# Nanobody mutations at the interface with an Entotheonella DUF4258 protein

The target was a DUF4258 domain-containing protein from Entotheonella.

Target sequence: MERGMLDYDFIWDEEPGGNVDHIAEHDLTPEDVIYAFHHVERYTTSRSSGLPALIGETPEGDLMFVAYTEIDVTTVYVRTAYRI

Starting nanobody, numbered sequentially: QVQLQESGGGLVQAGGSLRLSCAAAGRTDSTIPMGWFRQAPGKEREFVGTMRLSDGSTYYADSVKGRFIISRDNAKNTVYLQMNSLKPEDTAVYYCAAIKAISVGNYRSIYWGQGTQVTVSS

This is the structural model for those sequences.
């Protein structure tokens, strides 16, 4: 599913154990994830959680999987992200 | 910035109702979503619902649609979660959440309260 008409806001939990720490375990930053939302290869669904997901590019050209929750029509909370 | 204090949790029988409150201090931006997440033992914190404070629009997780209602009282700087038709599956710690105004790009930070326990007995 493509969302080409709205720019998303991204919600980051900077507390220890939050989503920033979680993606840092995969050597990713919030900026990498935001980049991937602007360079989407395709939208999909997380098999483990049922959440909406996408595959997009990192700034280095690798592919990234991102699973997220939409908390309103223009705002997402990133649940996890990792390189594939 | 923003400081959040939840109240109203407790023990209730299935089918019952509870109303949670979240008092906010230091909040200055009414366009940011404010709302609720919950965390059951052994599970990850999950989204429950939000309200955009500028226009009152709401957005809910499918598991609570039609049963939970978010409302506000701007005079008291307070957001509420009315929980109806409660089920044992709703047992969790409920966290109030607020989103800090954008300081750079599309990046927003979330702030949590301390949480309030809701226990629904069968």
């Amino acid at each position: 599913m493509e969302r080409g008409m709205l720019d998303y806001d991204f919600i980051w939990d900077e507390e220890p154990g939050g989503n920033v720490d979680h993606i840092a375990e995969h050597d990713l930053t919030p900026e990498d994830v935001i980049y991937a939302f602007h360079h989407v290869e395709r939208y999909t669904t997380s098999r483990s959680s049922g959440l909406p997901a996408l595959i997009g590019e990192t700034p280095e050209g690798d592919l990234m999987f991102v699973a997220y929750t939409e908390i309103d029509v223009t705002t997402v909370y990133v649940r996890t992200a990792y390189r594939i | 910035q923003v400081q959040l204090q939840e109240s109203g949790g407790g023990l209730v029988q299935a089918g019952g109702s509870l109303r949670l409150s979240c008092a906010a201090a230091g909040r200055t931006d009414s366009t940011i979503p404010m709302g609720w997440f919950r965390q059951a033992p052994g599970k990850e914190r999950e989204f429950v619902g939000t309200m955009r404070l500028s226009d009152g629009s709401t957005y809910y997780a499918d598991s609570v649609k039609g049963r939970f209602i978010i409302s506000r009282d701007n005079a008291k700087n307070t957001v509420y979660l009315q929980m109806n038709s409660l089920k044992p599956e709703d047992t969790a710690v409920y966290y109030c959440a607020a989103i800090k105004a954008i300081s750079v790009g599309n990046y927003r930070s979330i702030y949590w309260g301390q949480g309030t326990q809701v226990t629904v007995s069968s």

All structures and binding changes reported here were computed, and none was observed experimentally.

## CDR2 and the CDR3 contacts

The first design was Y59S+Y107N. Binder Tyr59 had rested on target Glu70, Ile71 and Asp72, while Tyr107 lay against target Trp12 and Pro30 and hydrogen-bonded to Glu14. Predicted affinity fell sharply relative to the starting nanobody, which remained the incumbent. No reliable binding mode emerged, perhaps because both replacements gave up broad aromatic surfaces.

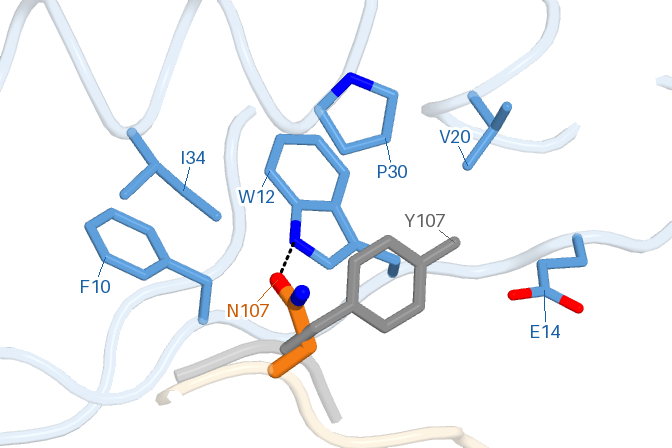
Y107N is shown near target Trp12, Glu14 and Pro30, with the old side chain gray, the new one orange and target residues blue. The close-ups each come from a single predicted structure, whose polar contacts are dashed; only those that persist from model to model count as bonds in the text.

Y59K+I110L altered the same tyrosine and binder Ile110, which touched target Ile11 and Asp13 and paired its backbone with Trp12. The change greatly decreased predicted affinity, and the complex was poorly defined. Leucine retains hydrophobicity but lacks the β-branching that favors strands, although Lys59 could equally have been responsible.

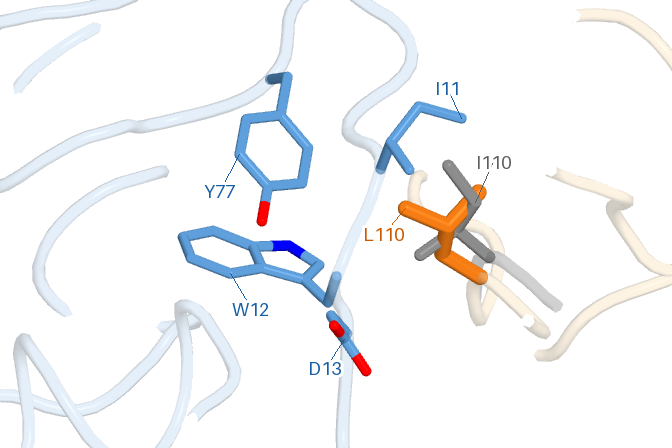
I110L is shown with target Ile11, Trp12, Asp13 and Tyr77.

Y59D+I99T combined another Tyr59 substitution with one at binder Ile99, which contacted target Ile11. The predicted result was a large setback, with no dependable pose. Aspartate may have been repelled by target Glu70 and Asp72, and threonine offered Ile11 less nonpolar surface.

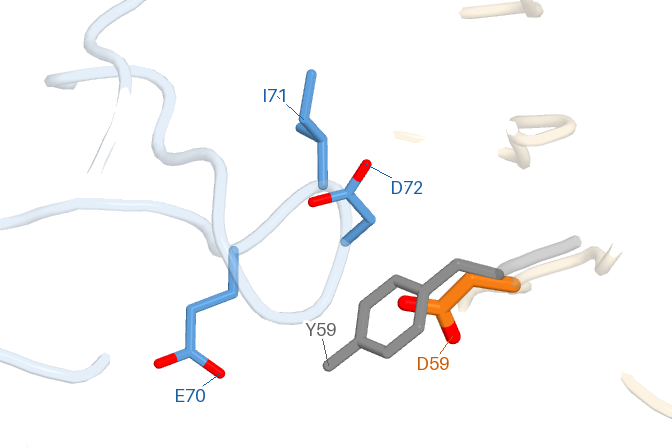
Y59D, overlaid on the earlier pose, is shown beside target Glu70, Ile71 and Asp72.

## CDR1 and the acidic surfaces

P33R+Y107R replaced binder Pro33, which only grazed target Asp72 and Thr75, and Tyr107 beside target Trp12, Glu14 and Pro30. The design was predicted to rank above the incumbent and succeeded it. Arg33 formed a salt bridge with target Asp72, while Arg107 bridged to Glu14 and Glu31 and lay against Trp12, Pro30 and Ile34. Binder Arg45 gained a backbone hydrogen bond to target Arg79. Charge complementarity probably outweighed the losses, which included binder Arg52's bridge to Asp72 and Thr50's hydrogen bond to the Ile71 backbone.

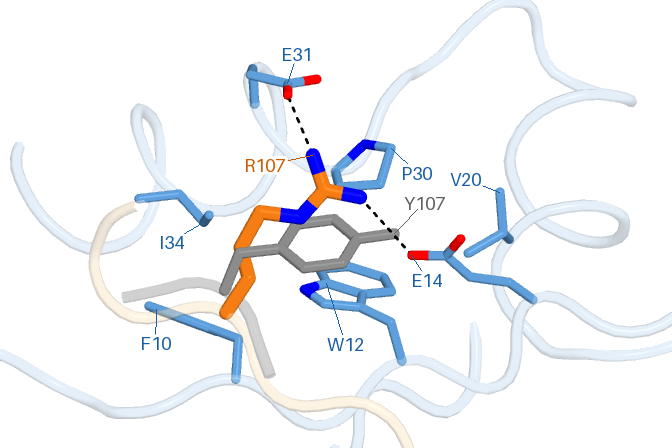
Y107R is shown among target Trp12, Glu14, Pro30, Glu31 and Ile34.

In R33S+Y59I, the binder gave up Arg33, paired with target Asp72, and Tyr59, now on Ile71 and Asp72. Computed affinity fell relative to the incumbent. Ser33 made no lasting contact, Ile59 reached only Asp72, and the backbone pairing of binder Ile110 with target Trp12 disappeared. Shorter side chains may have loosened the wider interface.

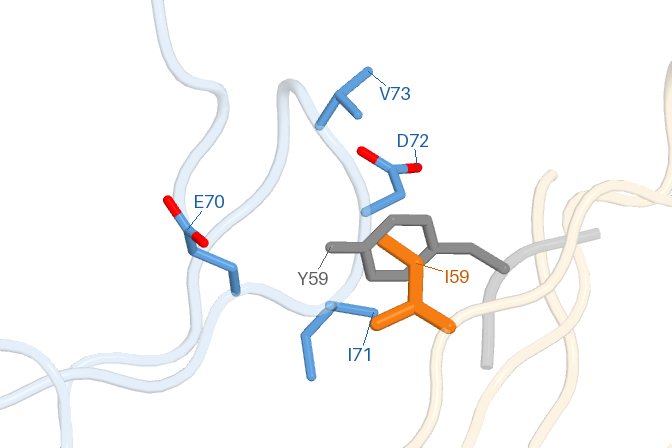
Y59I is shown beside target Glu70, Ile71, Asp72 and Val73.

## The CDR3 strand

R107Y+R108Y+I110G removed binder Arg107 from target Glu14 and Glu31, Arg108 from Asp9 and Ile11, and Ile110 from Ile11, Asp13 and Tyr77. It greatly reduced modelled affinity. No credible pose remained, plausibly because positive charge was withdrawn from an acidic surface while glycine made the strand more flexible.

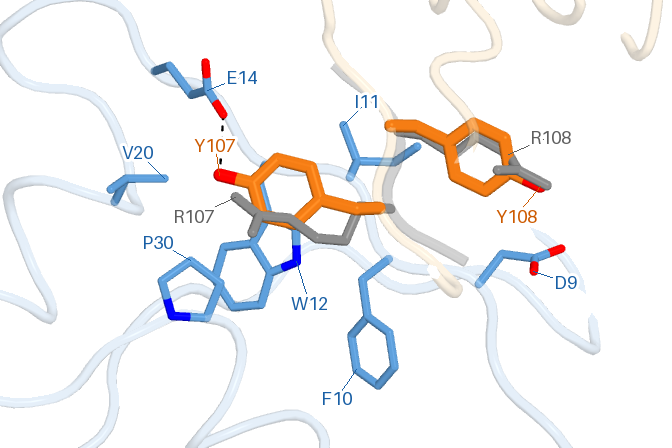
R107Y and R108Y are shown near target Asp9, Ile11, Trp12 and Glu14.

Y59F+R108P+I110V altered binder Tyr59, on target Ile71 and Asp72, along with Arg108 and Ile110, whose backbones bonded to the target's Phe10–Trp12 strand. The computed outcome was a major setback, and placement of the binder was uncertain. Proline lacks the amide hydrogen needed for such pairing and was the likeliest cause, although the two conservative mutations were not tested separately.

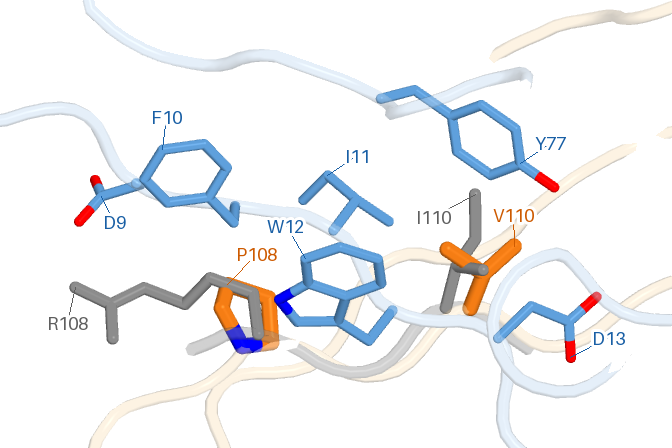
I110V and R108P are shown along target Asp9 to Asp13 and Tyr77.

R33I+I110G replaced binder Arg33, at target Asp72, and Ile110, at Ile11, Asp13 and Tyr77. The design was expected to rank far below the incumbent and yielded no trustworthy complex. Isoleucine could not supply the salt bridge, nor glycine the packing, so separate parts of the interface were probably weakened together.

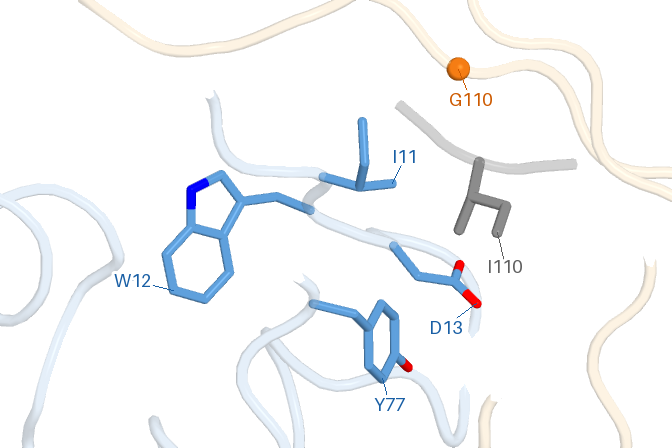
I110G is shown with target Ile11, Trp12, Asp13 and Tyr77.

R108K changed only binder Arg108, which formed a salt bridge with target Asp9, touched Ile11 and paired with the Phe10 and Trp12 backbone. Predicted affinity rose, and this design became the incumbent. Lysine preserved all these interactions, so the contacts did not explain the gain.

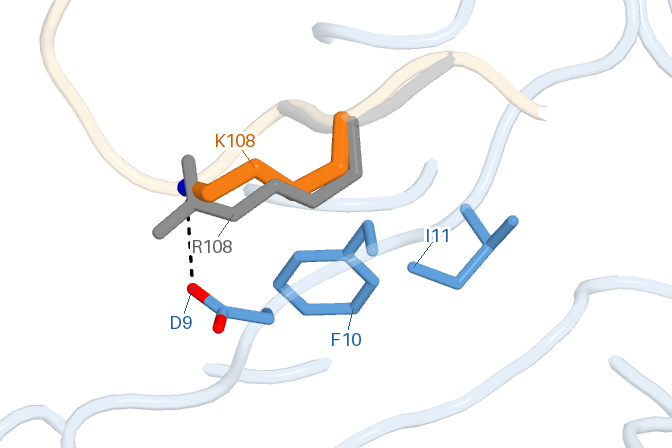
R108K is shown beside target Asp9, Phe10 and Ile11.

Y59S+I110E exchanged binder Tyr59, on target Ile71 and Asp72, and Ile110, on Ile11, Asp13 and Tyr77. The pair strongly decreased computed affinity, leaving the binding mode unresolved. Glutamate would have placed negative charge near target Asp13 and hydrophobic Ile11, probably compounding the loss of the tyrosine ring.

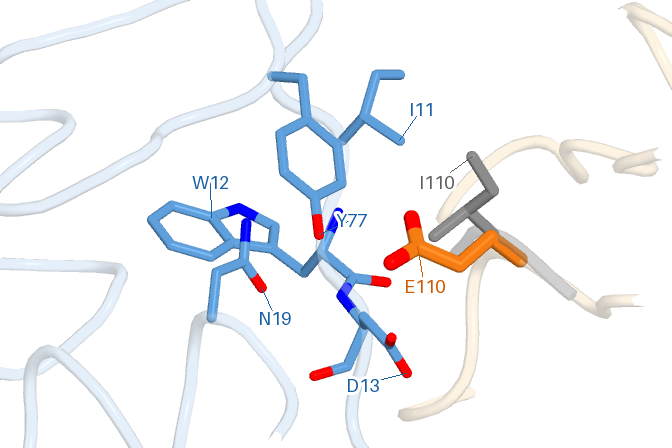
I110E, overlaid on the earlier pose, is shown near target Ile11, Asp13 and Tyr77.

## The CDR3 loop and the Ile71 patch

S103P+G105P+R107Q altered binder Ser103, which had no persistent contact, Gly105, which brushed target Asp9, and Arg107, which by then touched Trp12 and bridged to Glu31. The prediction was an improvement, and all three mutations were carried forward. Gln107 hydrogen-bonded to target Trp12 and rested against it and Ile34. Binder Asn106 gained a hydrogen bond to target Asp7 but lost its packing on Phe10. Neither proline engaged the target, though they may have stiffened the loop; individual contributions were unresolved.

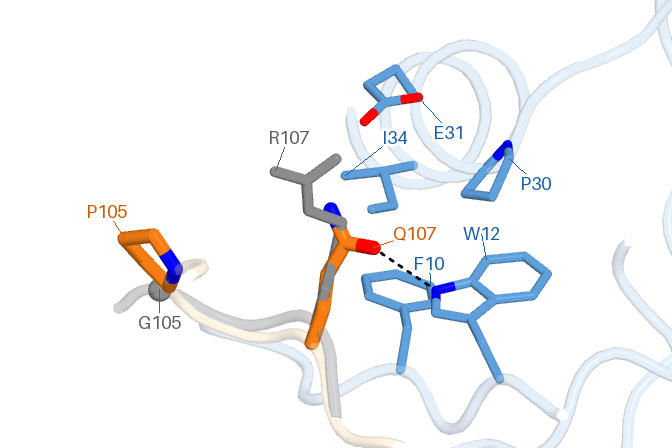
R107Q and G105P are shown with target Phe10, Trp12, Pro30, Glu31 and Ile34.

T50G removed the side chain of binder Thr50, which lay against target Ile71. The design ranked far below the incumbent in predicted binding. Gly50 made no stable contact, and although binder Phe37 now reached Ile71, Arg33 and Tyr59 no longer packed against target Asp72, and Arg45 lost its bond to Arg79. This single mutation suggested that threonine filled space needed to seat the neighboring contacts.

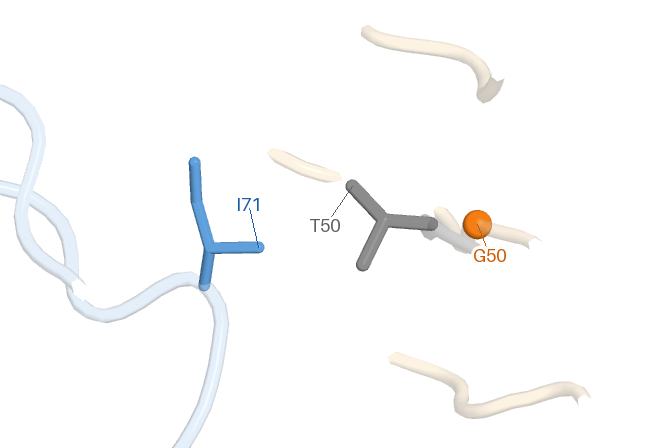
T50G is shown next to target Ile71.

N106V+I110G replaced binder Asn106, hydrogen-bonded to target Asp7 and the Tyr8 and Phe10 backbone, and Ile110, against Ile11, Asp13 and Tyr77. Modelled affinity dropped steeply, and no convincing pose was found. Valine has no side-chain hydrogen-bonding group, but earlier Gly110 designs had fared similarly, so its share was unclear.

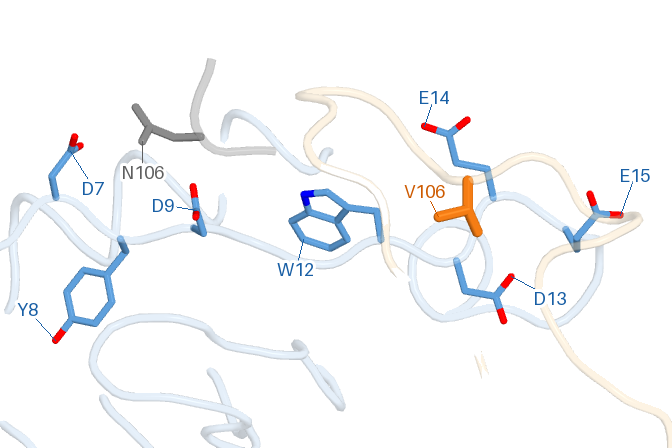
N106V, overlaid on the earlier pose, is shown with target residues including Asp7, Tyr8 and Asp9.

Y59L+S109D changed binder Tyr59, on target Ile71 and Asp72, and Ser109, in marginal contact with Trp12. It markedly lowered predicted affinity and left the complex ill defined. Leucine may have covered less of the Ile71 patch, while aspartate risked repulsion from target Glu14.

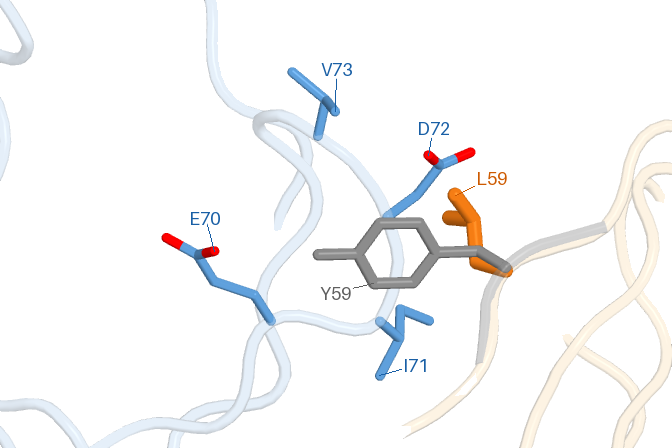
Y59L, overlaid on the earlier pose, is shown beside target Glu70, Ile71, Asp72 and Val73.

N106W+Q107G replaced binder Asn106, bonded to target Asp7, Tyr8 and Phe10, and Gln107, on Trp12 and Ile34. The calculation indicated a large setback. Trp106 occupied the target's Trp12, Pro30 and Ile34 surface and made a backbone hydrogen bond to Trp12, while Gly107 only skimmed Phe10 and Trp12. The loop had apparently shifted, and the new packing evidently did not compensate for the lost hydrogen bonds.

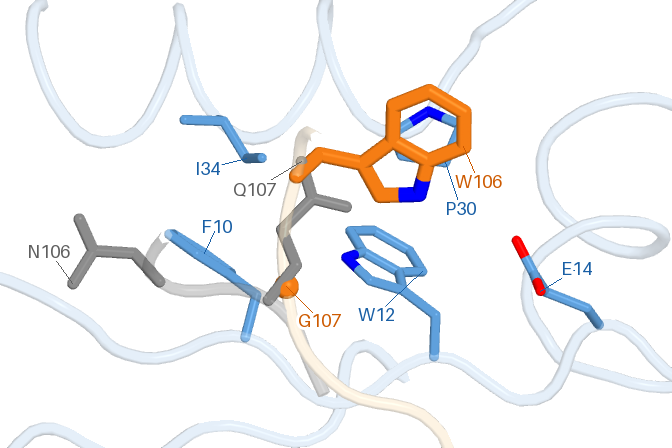
N106W and Q107G are shown near target Phe10, Trp12, Pro30 and Ile34, with the old binder overlaid on the new pose.

R33L+P105G substituted binder Arg33, paired with target Asp72, and Pro105, which had no sustained contact. The design was expected to bind less well than the incumbent. Leu33 touched target Thr75 instead, Gly105 remained unengaged, and binder Asn106 lost its bonds to target Asp7 and Tyr8. Loss of the salt bridge and a looser loop were both plausible causes.

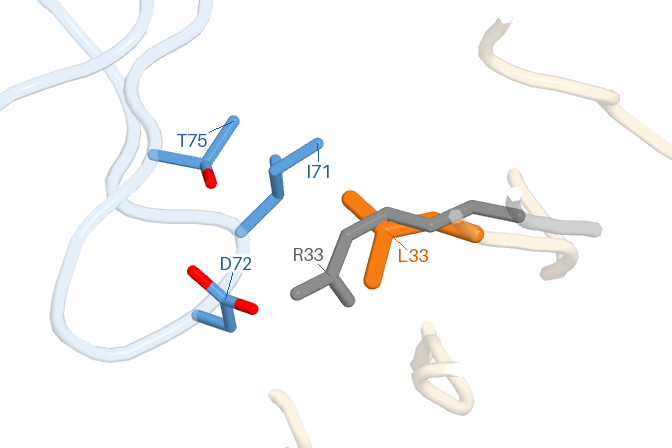
R33L is shown with target Ile71, Asp72 and Thr75.

K108R+S109F altered binder Lys108, on target Asp9 and Ile11, and Ser109, at the edge of Trp12. Computed affinity rose, making this design the incumbent. Arg108 kept the salt bridge and backbone pairing, and Phe109 lay against target Trp12 and Glu14, although binder Asn106 lost its bond to Asp7. Since lysine had earlier outranked arginine, the added aromatic packing was the likelier source of the gain, but it was not tested alone.

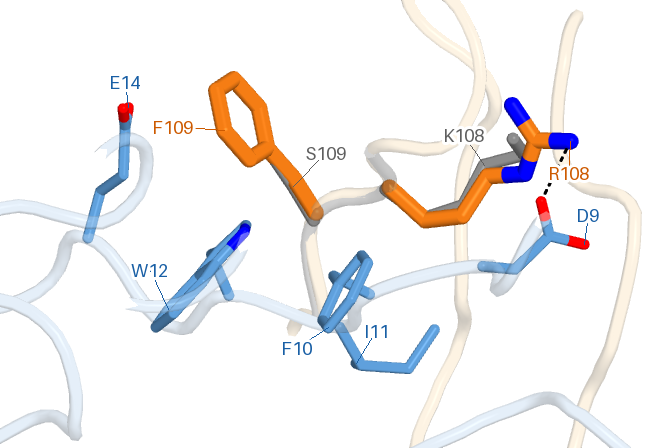
K108R and S109F are shown along target Asp9, Ile11, Trp12 and Glu14.

Y59H+N106Y replaced binder Tyr59, on target Ile71 and Asp72, and Asn106, now hydrogen-bonded to Asp9 and the Phe10 backbone. The change decreased predicted affinity and was not retained. His59 kept the same partners, while Tyr106 preserved the backbone pairing but traded Asp9 for packing and a hydrogen bond with target Asp7. These contacts offered no clear explanation for the decline.

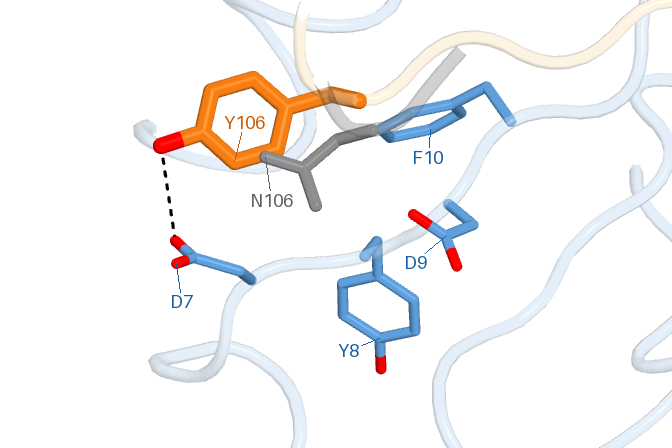
N106Y is shown beside target Asp7, Tyr8, Asp9 and Phe10.

## The complete interface

The best design carried P33R+S103P+G105P+Y107Q+S109F, with position 108 restored to arginine. It was predicted to bind far better than the starting nanobody, through a confidently modelled interface.

Final sequence: QVQLQESGGGLVQAGGSLRLSCAAAGRTDSTIRMGWFRQAPGKEREFVGTMRLSDGSTYYADSVKGRFIISRDNAKNTVYLQMNSLKPEDTAVYYCAAIKAIPVPNQRFIYWGQGTQVTVSS

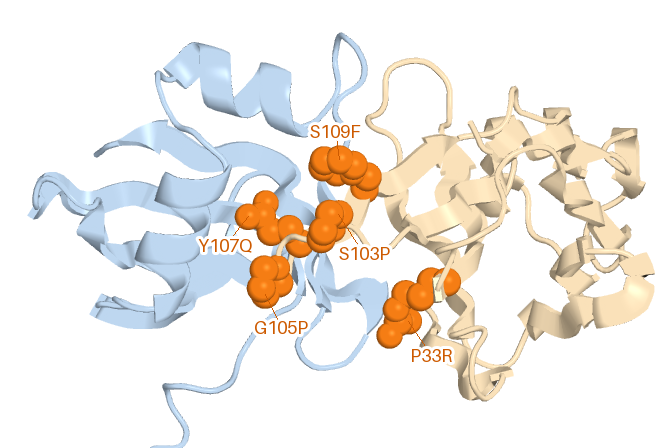
The final complex is shown with the target pale blue, the binder pale orange and side chains differing from the start as orange spheres.

The predictions favored a CDR3 strand whose residues 106, 108 and 110 paired with the backbone of target Phe10 and Trp12. Along it, the preferred binder residues were asparagine at 106 for hydrogen bonding, lysine or arginine at 108 for target Asp9, and isoleucines at 99 and 110 against Ile11. Target Trp12 was best accommodated by a long polar side chain at 107, glutamine or arginine, and phenylalanine at 109. Prolines at 103 and 105 may have supported the loop.

Around target Ile71 and Asp72, the predictions favored binder Thr50 and Tyr59 for packing and Arg33 for charge pairing. Framework residues, never mutated, completed the interface: Phe47 on target Thr69 and Ile71, Glu44 and Arg45 at Arg79, and Trp112 at Asp13.

Disfavored designs included those with glycine at binder position 50, proline within the paired strand, an uncharged residue at 33 in place of arginine, or acidic residues facing the target's carboxylates. Every design that replaced Tyr59 or Ile110 also ranked lower, although always with accompanying mutations. Of these liabilities, only the loss of Thr50 was tested in isolation.